# Substitutions at a nanobody interface with a Hyphomicrobium carrier domain

The standout residue at this site is a glutamate, set among alanines and threonines on one of the target's helices. The target is a carrier domain-containing protein from an unclassified Hyphomicrobium, and the binder is a nanobody. All structures and binding effects here are computed, and none has been tested experimentally.

Target sequence: MPNLATAETTSTAEASAVLASMEAFFAQSSPGALTEPFGAQTALLSSGLLDSLSMLQLTTHLSDTFGIEFEDDDFTMENFATAGQIADLVAAKLTRSG

Starting nanobody: QVQLVESGGGLVQAGGSLRLSCAASGSIASRNGEGWYRQAPGKQRELVATIYKNGSIHYADSVKGRFTISRDNAKNTVYLQMNSLKPEDTAVYYCRHNQRYNGRNETYWGQGTQVTVSS

Predicted starting complex, target first:
């Protein structure tokens, strides 16, 4: 599957479920902060939706929901910049053995 | 290792119902994601329904209101009740089990069961 698209790594079925869970999280934790449609391209770090506290709350929510664990190496600017990047990371943990 | 055995597929007329079962056996360490995917000829595999670790459920939009996923943890079995079936539901349905064991994510798939909905 060498075809690159904006959501190529988030085209997996699990990434859609993760995105929906993240949208619900932000809708509840930051009511009114979602002024644009939420999706894979939604900026998290640069928009201010994700700061030190909300990052802890979000990763706890995702771990509780999906039963995955975030490793120290997962916490990079690249992985947490947008909702799609987080969704891809979580989806990979749900679908890959290892 | 976890083994998944699917059953309940078959041929049914449009508007009918089927119930799929997926029995898991072996070393079941957790239930992080259990559910159903399907793949029609010439199409990509797509999520149908999944129950996650905390019990939350996700359905594909195309099946909401018609399909119901449930789980019996005592029997290690996941069910998919499919009502109001349409020809577009025709596909091979695959069961999936995701768990975390000894610090590693493990994903298992069933062999698939054919569901054919005649018009």
């Amino acid at each position: 599957m060498p075809n690159l698209a904006t959501a190529e790594t988030t085209s997996t079925a699990e990434a859609s479920a993760v995105l929906a869970s993240m949208e619900a999280f932000f809708a509840q934790s930051s009511p009114g902060a979602l002024t644009e449609p939420f999706g894979a391209q939604t900026a998290l770090l640069s928009s201010g939706l994700l700061d030190s506290l909300s990052m802890l709350q979000l990763t706890t929510h995702l771990s509780d929901t999906f039963g995955i664990e975030f490793e120290d190496d997962d916490f990079t600017m690249e992985n947490f910049a947008t909702a799609g990047q987080i969704a891809d990371l979580v989806a990979a943990k749900l679908t890959r053995s290892g | 290792q976890v083994q998944l055995v699917e059953s309940g597929g078959g041929l049914v007329q449009a508007g009918g119902s089927l119930r799929l079962s997926c029995a898991a056996s072996g070393s079941i360490a957790s239930r992080n994601g259990e559910g159903w995917y399907r793949q029609a000829p010439g199409k990509q595999r797509e999520l149908v329904a999944t129950i996650y670790k905390n019990g939350s459920i996700h359905y594909a939009d195309s099946v909401k209101g018609r399909f119901t996923i449930s789980r019996d943890n005592a029997k290690n079995t996941v069910y998919l009740q499919m009502n109001s079936l349409k020809p577009e539901d025709t596909a091979v349905y695959y069961c999936r089990h995701n768990q975390r064991y000894n610090g590693r994510n493990e994903t298992y798939w069933g062999q698939g069961t054919q569901v054919t909905v005649s018009s």

Numbering runs sequentially along each chain, with no antibody scheme. That glutamate is target E14, which initially meets binder Y37, Y52 and R96. The binder's CDR1 reaches target loop residue G67, CDR2 spans target A17 and T65, and CDR3 follows the target's C-terminal stretch. Each round is compared with the baseline, meaning the best design so far.

## Round 1: N105->W

The N105->W variant shows reduced predicted binding to the target. In CDR3, N105 rests against target K93 and hydrogen-bonds to its backbone, while pairing main chain to main chain with target G98. The tryptophan version cannot be placed reliably, so it is only an inference that a bulky ring suits this polar spot poorly. The starting design remains the baseline.

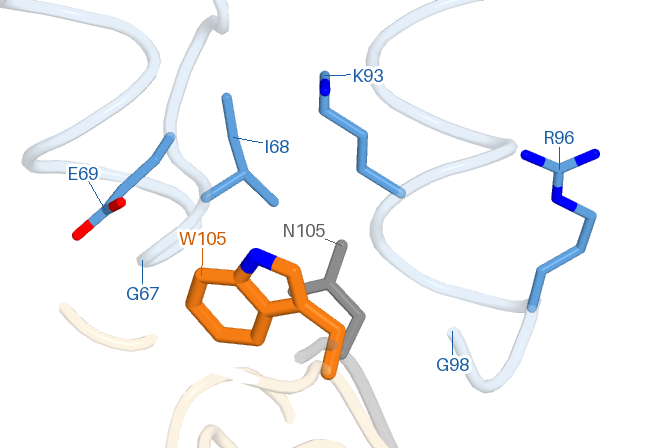
N105->W overlaid on the earlier pose, with the old side chain gray, the new one orange, and target residues including K93 and G98 blue. In every panel, a dashed line is a polar contact in that particular model; a bond that most other predictions lack is treated as absent in the text.

## Round 2: Y52->R

Computed affinity following Y52->R turns out lower. This CDR2 tyrosine hydrogen-bonds to target E14 and lies against target A17, F66 and L94. Arginine could in principle pair with the glutamate, but no dependable complex emerges. It is probably a poor replacement for a ring among those nonpolar neighbors, and Y52 stays.

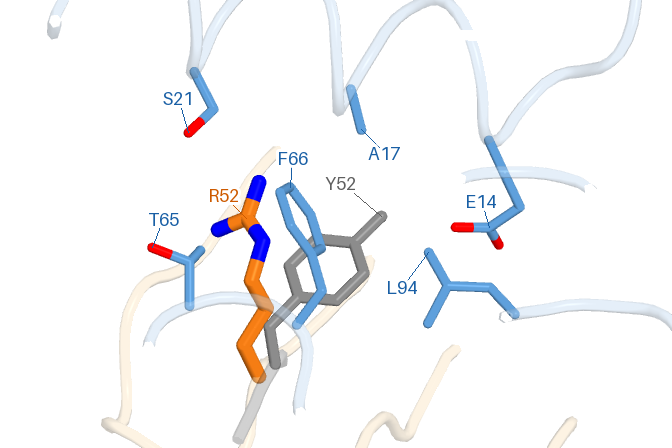
Y52->R superimposed on the earlier pose, near target E14, A17, F66 and L94.

## Round 3: K53->V

The K53->V form of the binder is expected to grip the target less tightly. K53 in CDR2 touches target G67 and makes a main-chain hydrogen bond with target T65. Valine has the same backbone groups, but its branching might disfavor the required loop shape. Its binding geometry is too uncertain to confirm that, and lysine is kept.

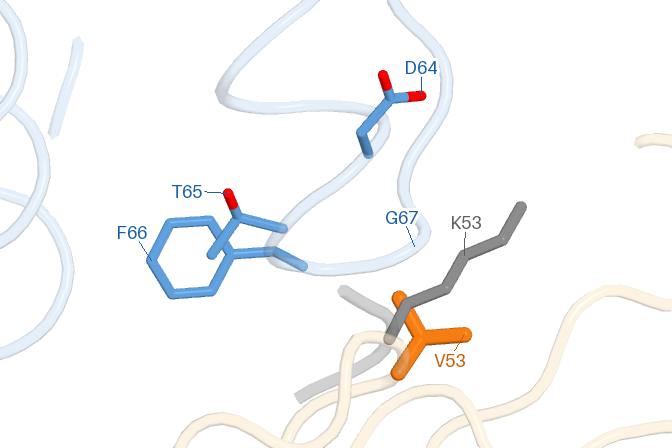
K53->V beside target D64, T65, F66 and G67.

## Round 4: H58->Y

The H58->Y variant shows greatly improved binding in the model. Histidine at this CDR2 position contacts only target A17, whereas tyrosine covers target S16 too. Elsewhere, binder L47 gains contact with target E14, and binder T107 loses a backbone hydrogen bond to target S97. Small side chains leave this helix face open, so a larger ring plausibly buries more of it. Y58 joins the baseline.

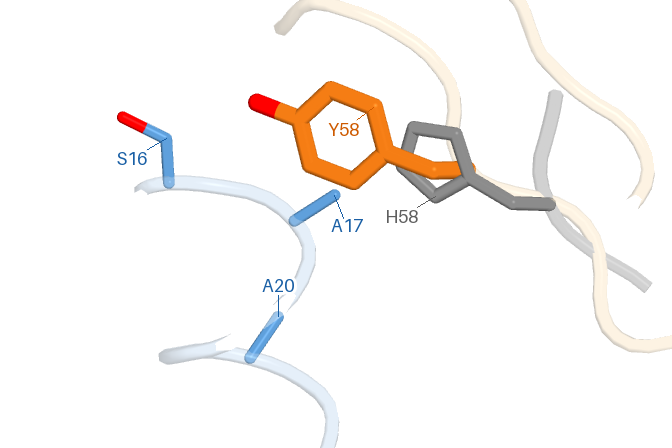
H58->Y alongside target S16, A17 and A20.

## Round 5: Y52->I

Predicted affinity following Y52->I turns out much lower. In the new baseline, Y52 hydrogen-bonds to target E14 and nestles among target E14, A17, T65 and F66. Isoleucine gives no trustworthy arrangement. It is hydrophobic but lacks the ring and hydroxyl, which suggests that nonpolar character alone is insufficient here. Tyrosine stays.

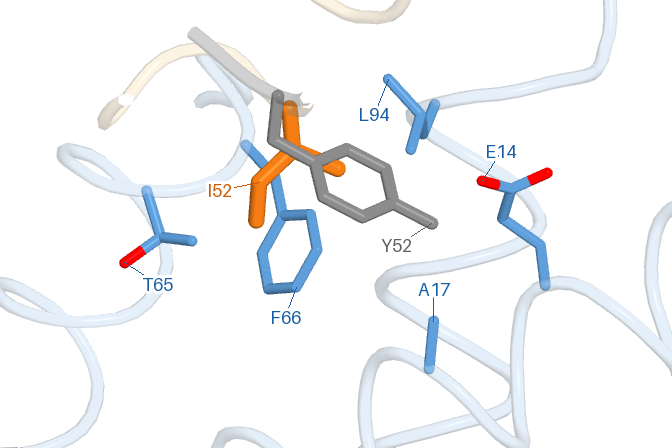
Y52->I laid over the earlier pose, with target E14, A17, T65 and F66.

## Round 6: Y52->R

The Y52->R form, now carrying Y58, is predicted to hold the target far less tightly. Again the variant cannot be positioned with confidence. Together with isoleucine, this suggests that the position needs both a polar tip for target E14 and a flat surface for target A17 and F66. The baseline is unchanged.

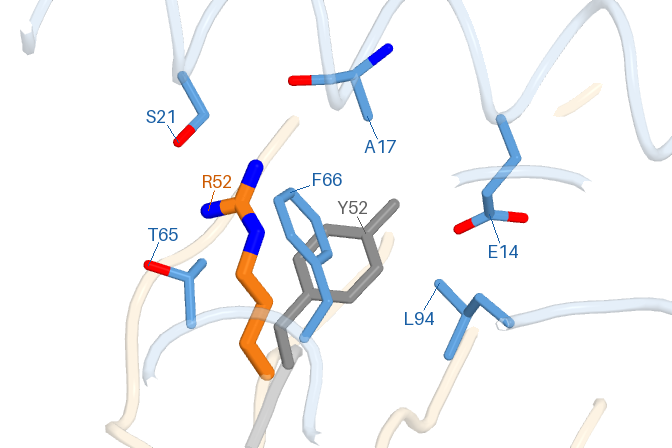
Y52->R overlaid on the earlier pose, among target E14, A17, T65 and F66.

## Round 7: N32->L

The N32->L variant shows sharply reduced predicted binding. N32 in CDR1 sits against target G67 and hydrogen-bonds to its backbone. Leucine is roughly similar in size, but its side chain cannot make that bond. This is a plausible cause, although the modeled complex is too uncertain to inspect. N32 is retained.

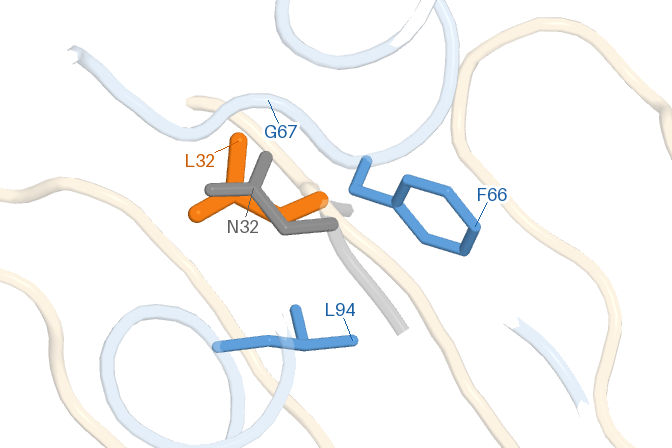
N32->L placed on the earlier pose, near target F66, G67 and L94.

## Round 8: N32->I

Modeled affinity following N32->I comes out far lower. Isoleucine also removes the amide that bonds to target G67, and it likewise yields no reliable placement. Since differently branched side chains both suffer, lost polarity looks a likelier explanation than one awkward shape. The baseline keeps asparagine.

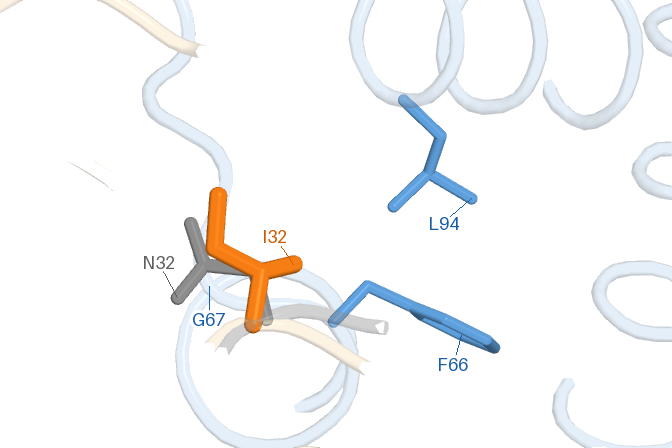
N32->I with target F66, G67 and L94.

## Round 9: T50->I

The T50->I form is expected to grip the target less tightly. Either residue at this CDR2 position only grazes target E14. Farther away, binder R96 gains a hydrogen bond to the backbone of target L94, while binder T107 loses its bond to target T95. That exchange does not clearly explain the decline. T50 stays.

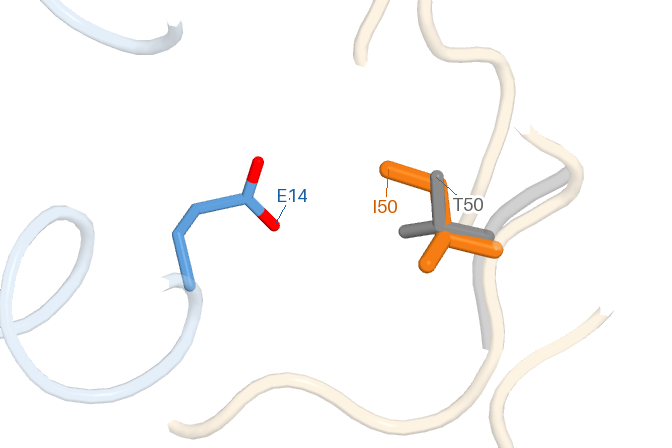
T50->I next to target E14.

## Round 10: T107->R

The T107->R variant shows much weaker computed binding. Threonine in this CDR3 position hydrogen-bonds to the backbone of target T95, whereas arginine merely leans on that residue. Binder L47 and Y52 also stop packing against target E14. The long side chain may therefore disturb the fit beyond its own neighborhood, and it is not carried forward.

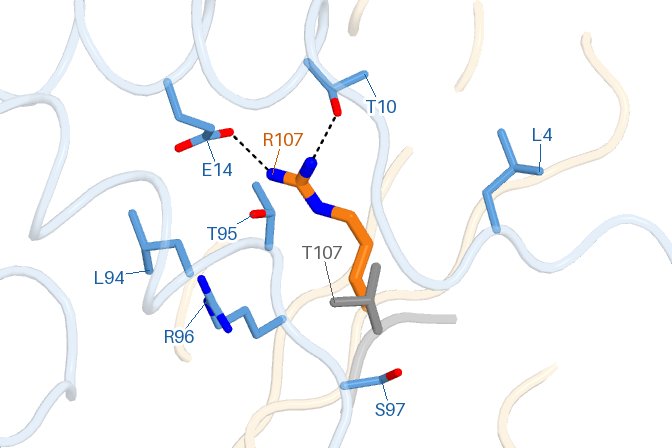
T107->R with target residues including E14, L94, T95 and S97.

## Round 11: G33->V

Predicted affinity following G33->V turns out far lower. G33 in CDR1 has no consistent contact with the target, and the valine version has no convincing bound arrangement, so contacts offer no explanation. Glycine may supply clearance or a backbone conformation that the loop needs. It remains in the baseline.

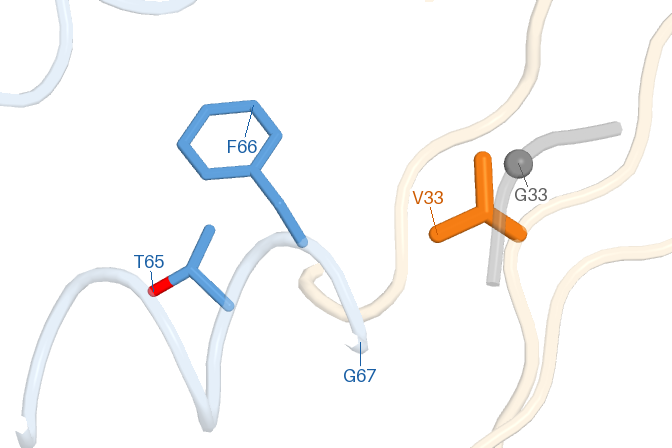
G33->V shown with target T65, F66 and G67.

## Round 12: N105->L

The N105->L form is modeled as gripping far less tightly. Leucine rests on target L94 but gives up the hydrogen bonds to target K93 and G98. Binder T107 also loses its bond to target T95, although binder R100 gains one to the backbone of target G67. As with tryptophan, a hydrophobic side chain seems a poor partner for the target's exposed main chain. N105 is kept.

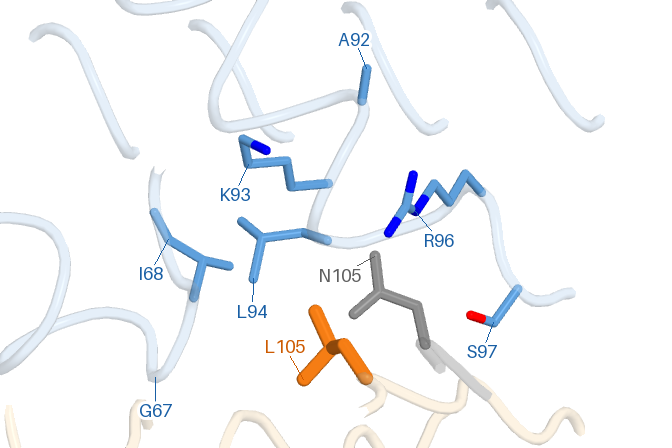
N105->L near target G67, K93, L94 and R96.

## Round 13: R100->Y

The R100->Y variant shows a large drop in predicted binding. R100 in CDR3 forms a salt bridge with target E69, which neutral tyrosine cannot reproduce. Losing that charge pairing is the natural inference, though there is no reliable structure to show what tyrosine does instead. Arginine stays.

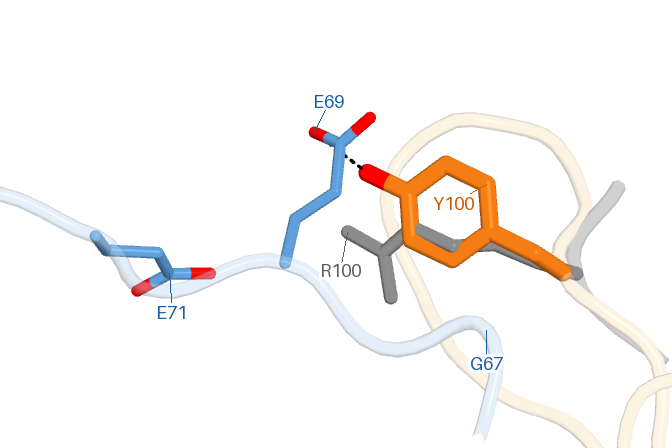
R100->Y beside target G67, E69 and E71.

## Round 14: Y58->T

Computed affinity following Y58->T turns out much lower. Threonine contacts target A13 and A17 in place of S16 and A17, and the nanobody shifts on the target. Binder Y37 trades target T10 for T95, and binder N105 picks up target I68. Hydrogen bonds disappear between binder Y52 and target E14, and between binder N54 and target T65. The large ring may help seat CDR2 as a whole, and Y58 is retained.

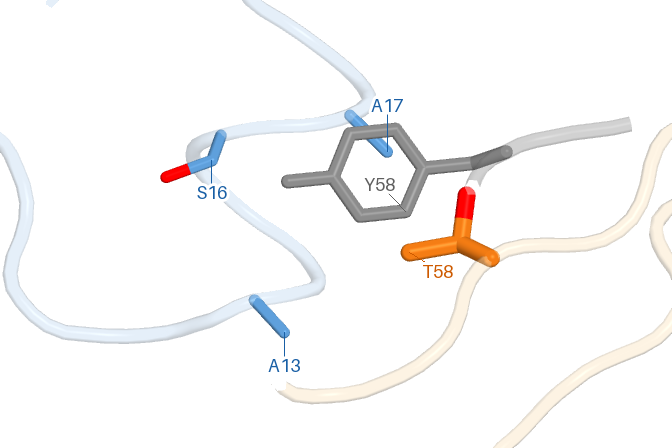
Y58->T against target A13, S16 and A17.

## Round 15: S56->Y

The S56->Y form is predicted to grip the target more tightly. Serine at this CDR2 position hardly reaches target T65. Tyrosine packs against target S21, T65 and F66 and hydrogen-bonds to the backbone of target A17 and S21, apparently filling unused space between helices.

Binder R96 gains contact with target T10, and binder N105 moves its hydrogen bond from target K93 to L94. Binder L47 loses contact with target E14, and binder T107 loses its bond to target T95, so neither interaction appears indispensable. Y56 joins Y58 in the baseline.

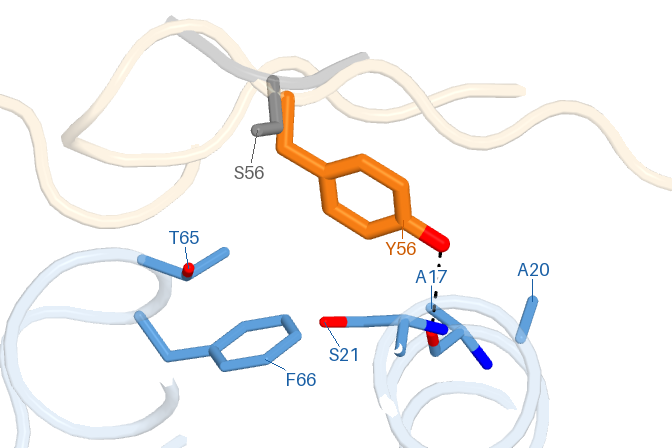
S56->Y among target A17, A20, S21, T65 and F66.

## Round 16: N32->L

The N32->L variant of this baseline shows greatly reduced predicted binding. This time leucine can be placed: it still touches target G67, but the hydrogen bond is gone, supporting the earlier inference about the amide. Binder Y52 and R96 also lose contact with target T65 and T10, respectively, and binder N105 switches from target L94 back to K93. N32 stays.

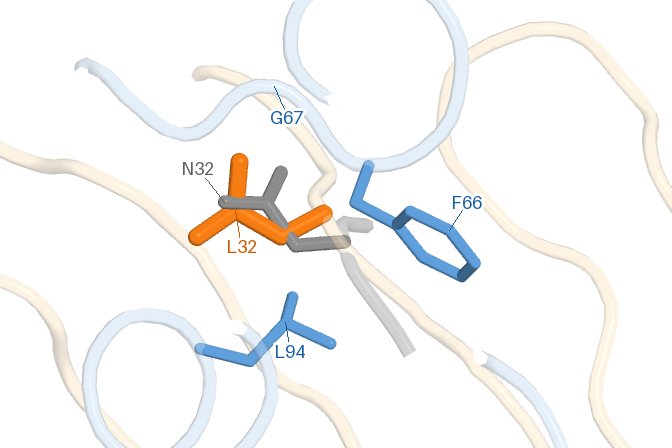
N32->L beside target F66, G67 and L94.

## Round 17: G33->N

Modeled affinity following G33->N turns out far lower. Where glycine has no steady contact, asparagine adds a hydrogen bond to target E14, while binder R96 loses contact with target T10. Those changes hardly account for so large a decline. As with valine, crowding or backbone strain is possible, and glycine is kept.

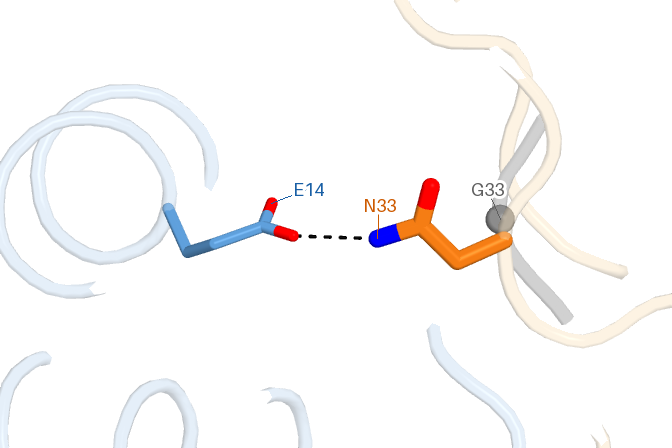
G33->N next to target E14.

## The final design and what this target favors

The best design carries H58->Y and S56->Y. It is predicted to bind far better than the starting nanobody, with moderate confidence in the modeled interface.

Final sequence: QVQLVESGGGLVQAGGSLRLSCAASGSIASRNGEGWYRQAPGKQRELVATIYKNGYIYYADSVKGRFTISRDNAKNTVYLQMNSLKPEDTAVYYCRHNQRYNGRNETYWGQGTQVTVSS

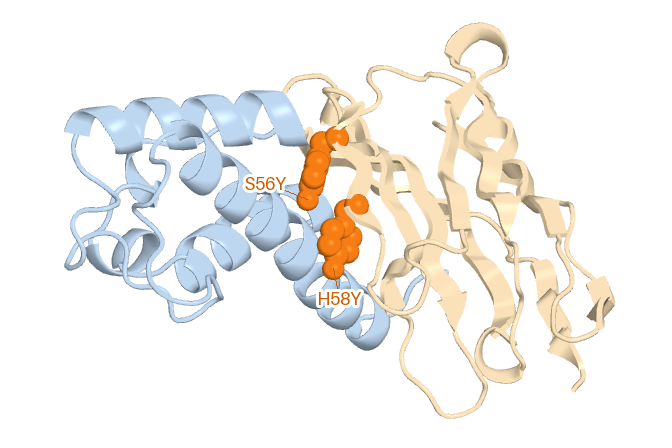
The whole final complex, with the target pale blue, the binder pale orange, and the substituted side chains Y56 and Y58 as orange spheres.

The predictions favor tyrosines at binder positions 52, 56 and 58, covering the helical surface around target A17 and reaching across to target T65 and F66. They keep target E14 paired with binder R96 and hydrogen-bonded to binder Y37 and Y52, with a positive charge at binder position 100 facing target E69.

Much of the remaining interface recognizes the target's backbone. Here the models favor compact polar side chains, with binder N32 at target G67 and binder N105 near target L94. Binder N54 and N98 play similar roles, though neither is varied.

The predictions argue against hydrophobic replacements at binder positions 32 and 105, and against losing the rings at 52 and 58. They also prefer to leave binder G33, T50, K53 and T107 alone, so sparse contact does not by itself make a position free to change. What they reward is added aromatic coverage from CDR2 that preserves the polar anchors to target E14, G67 and E69.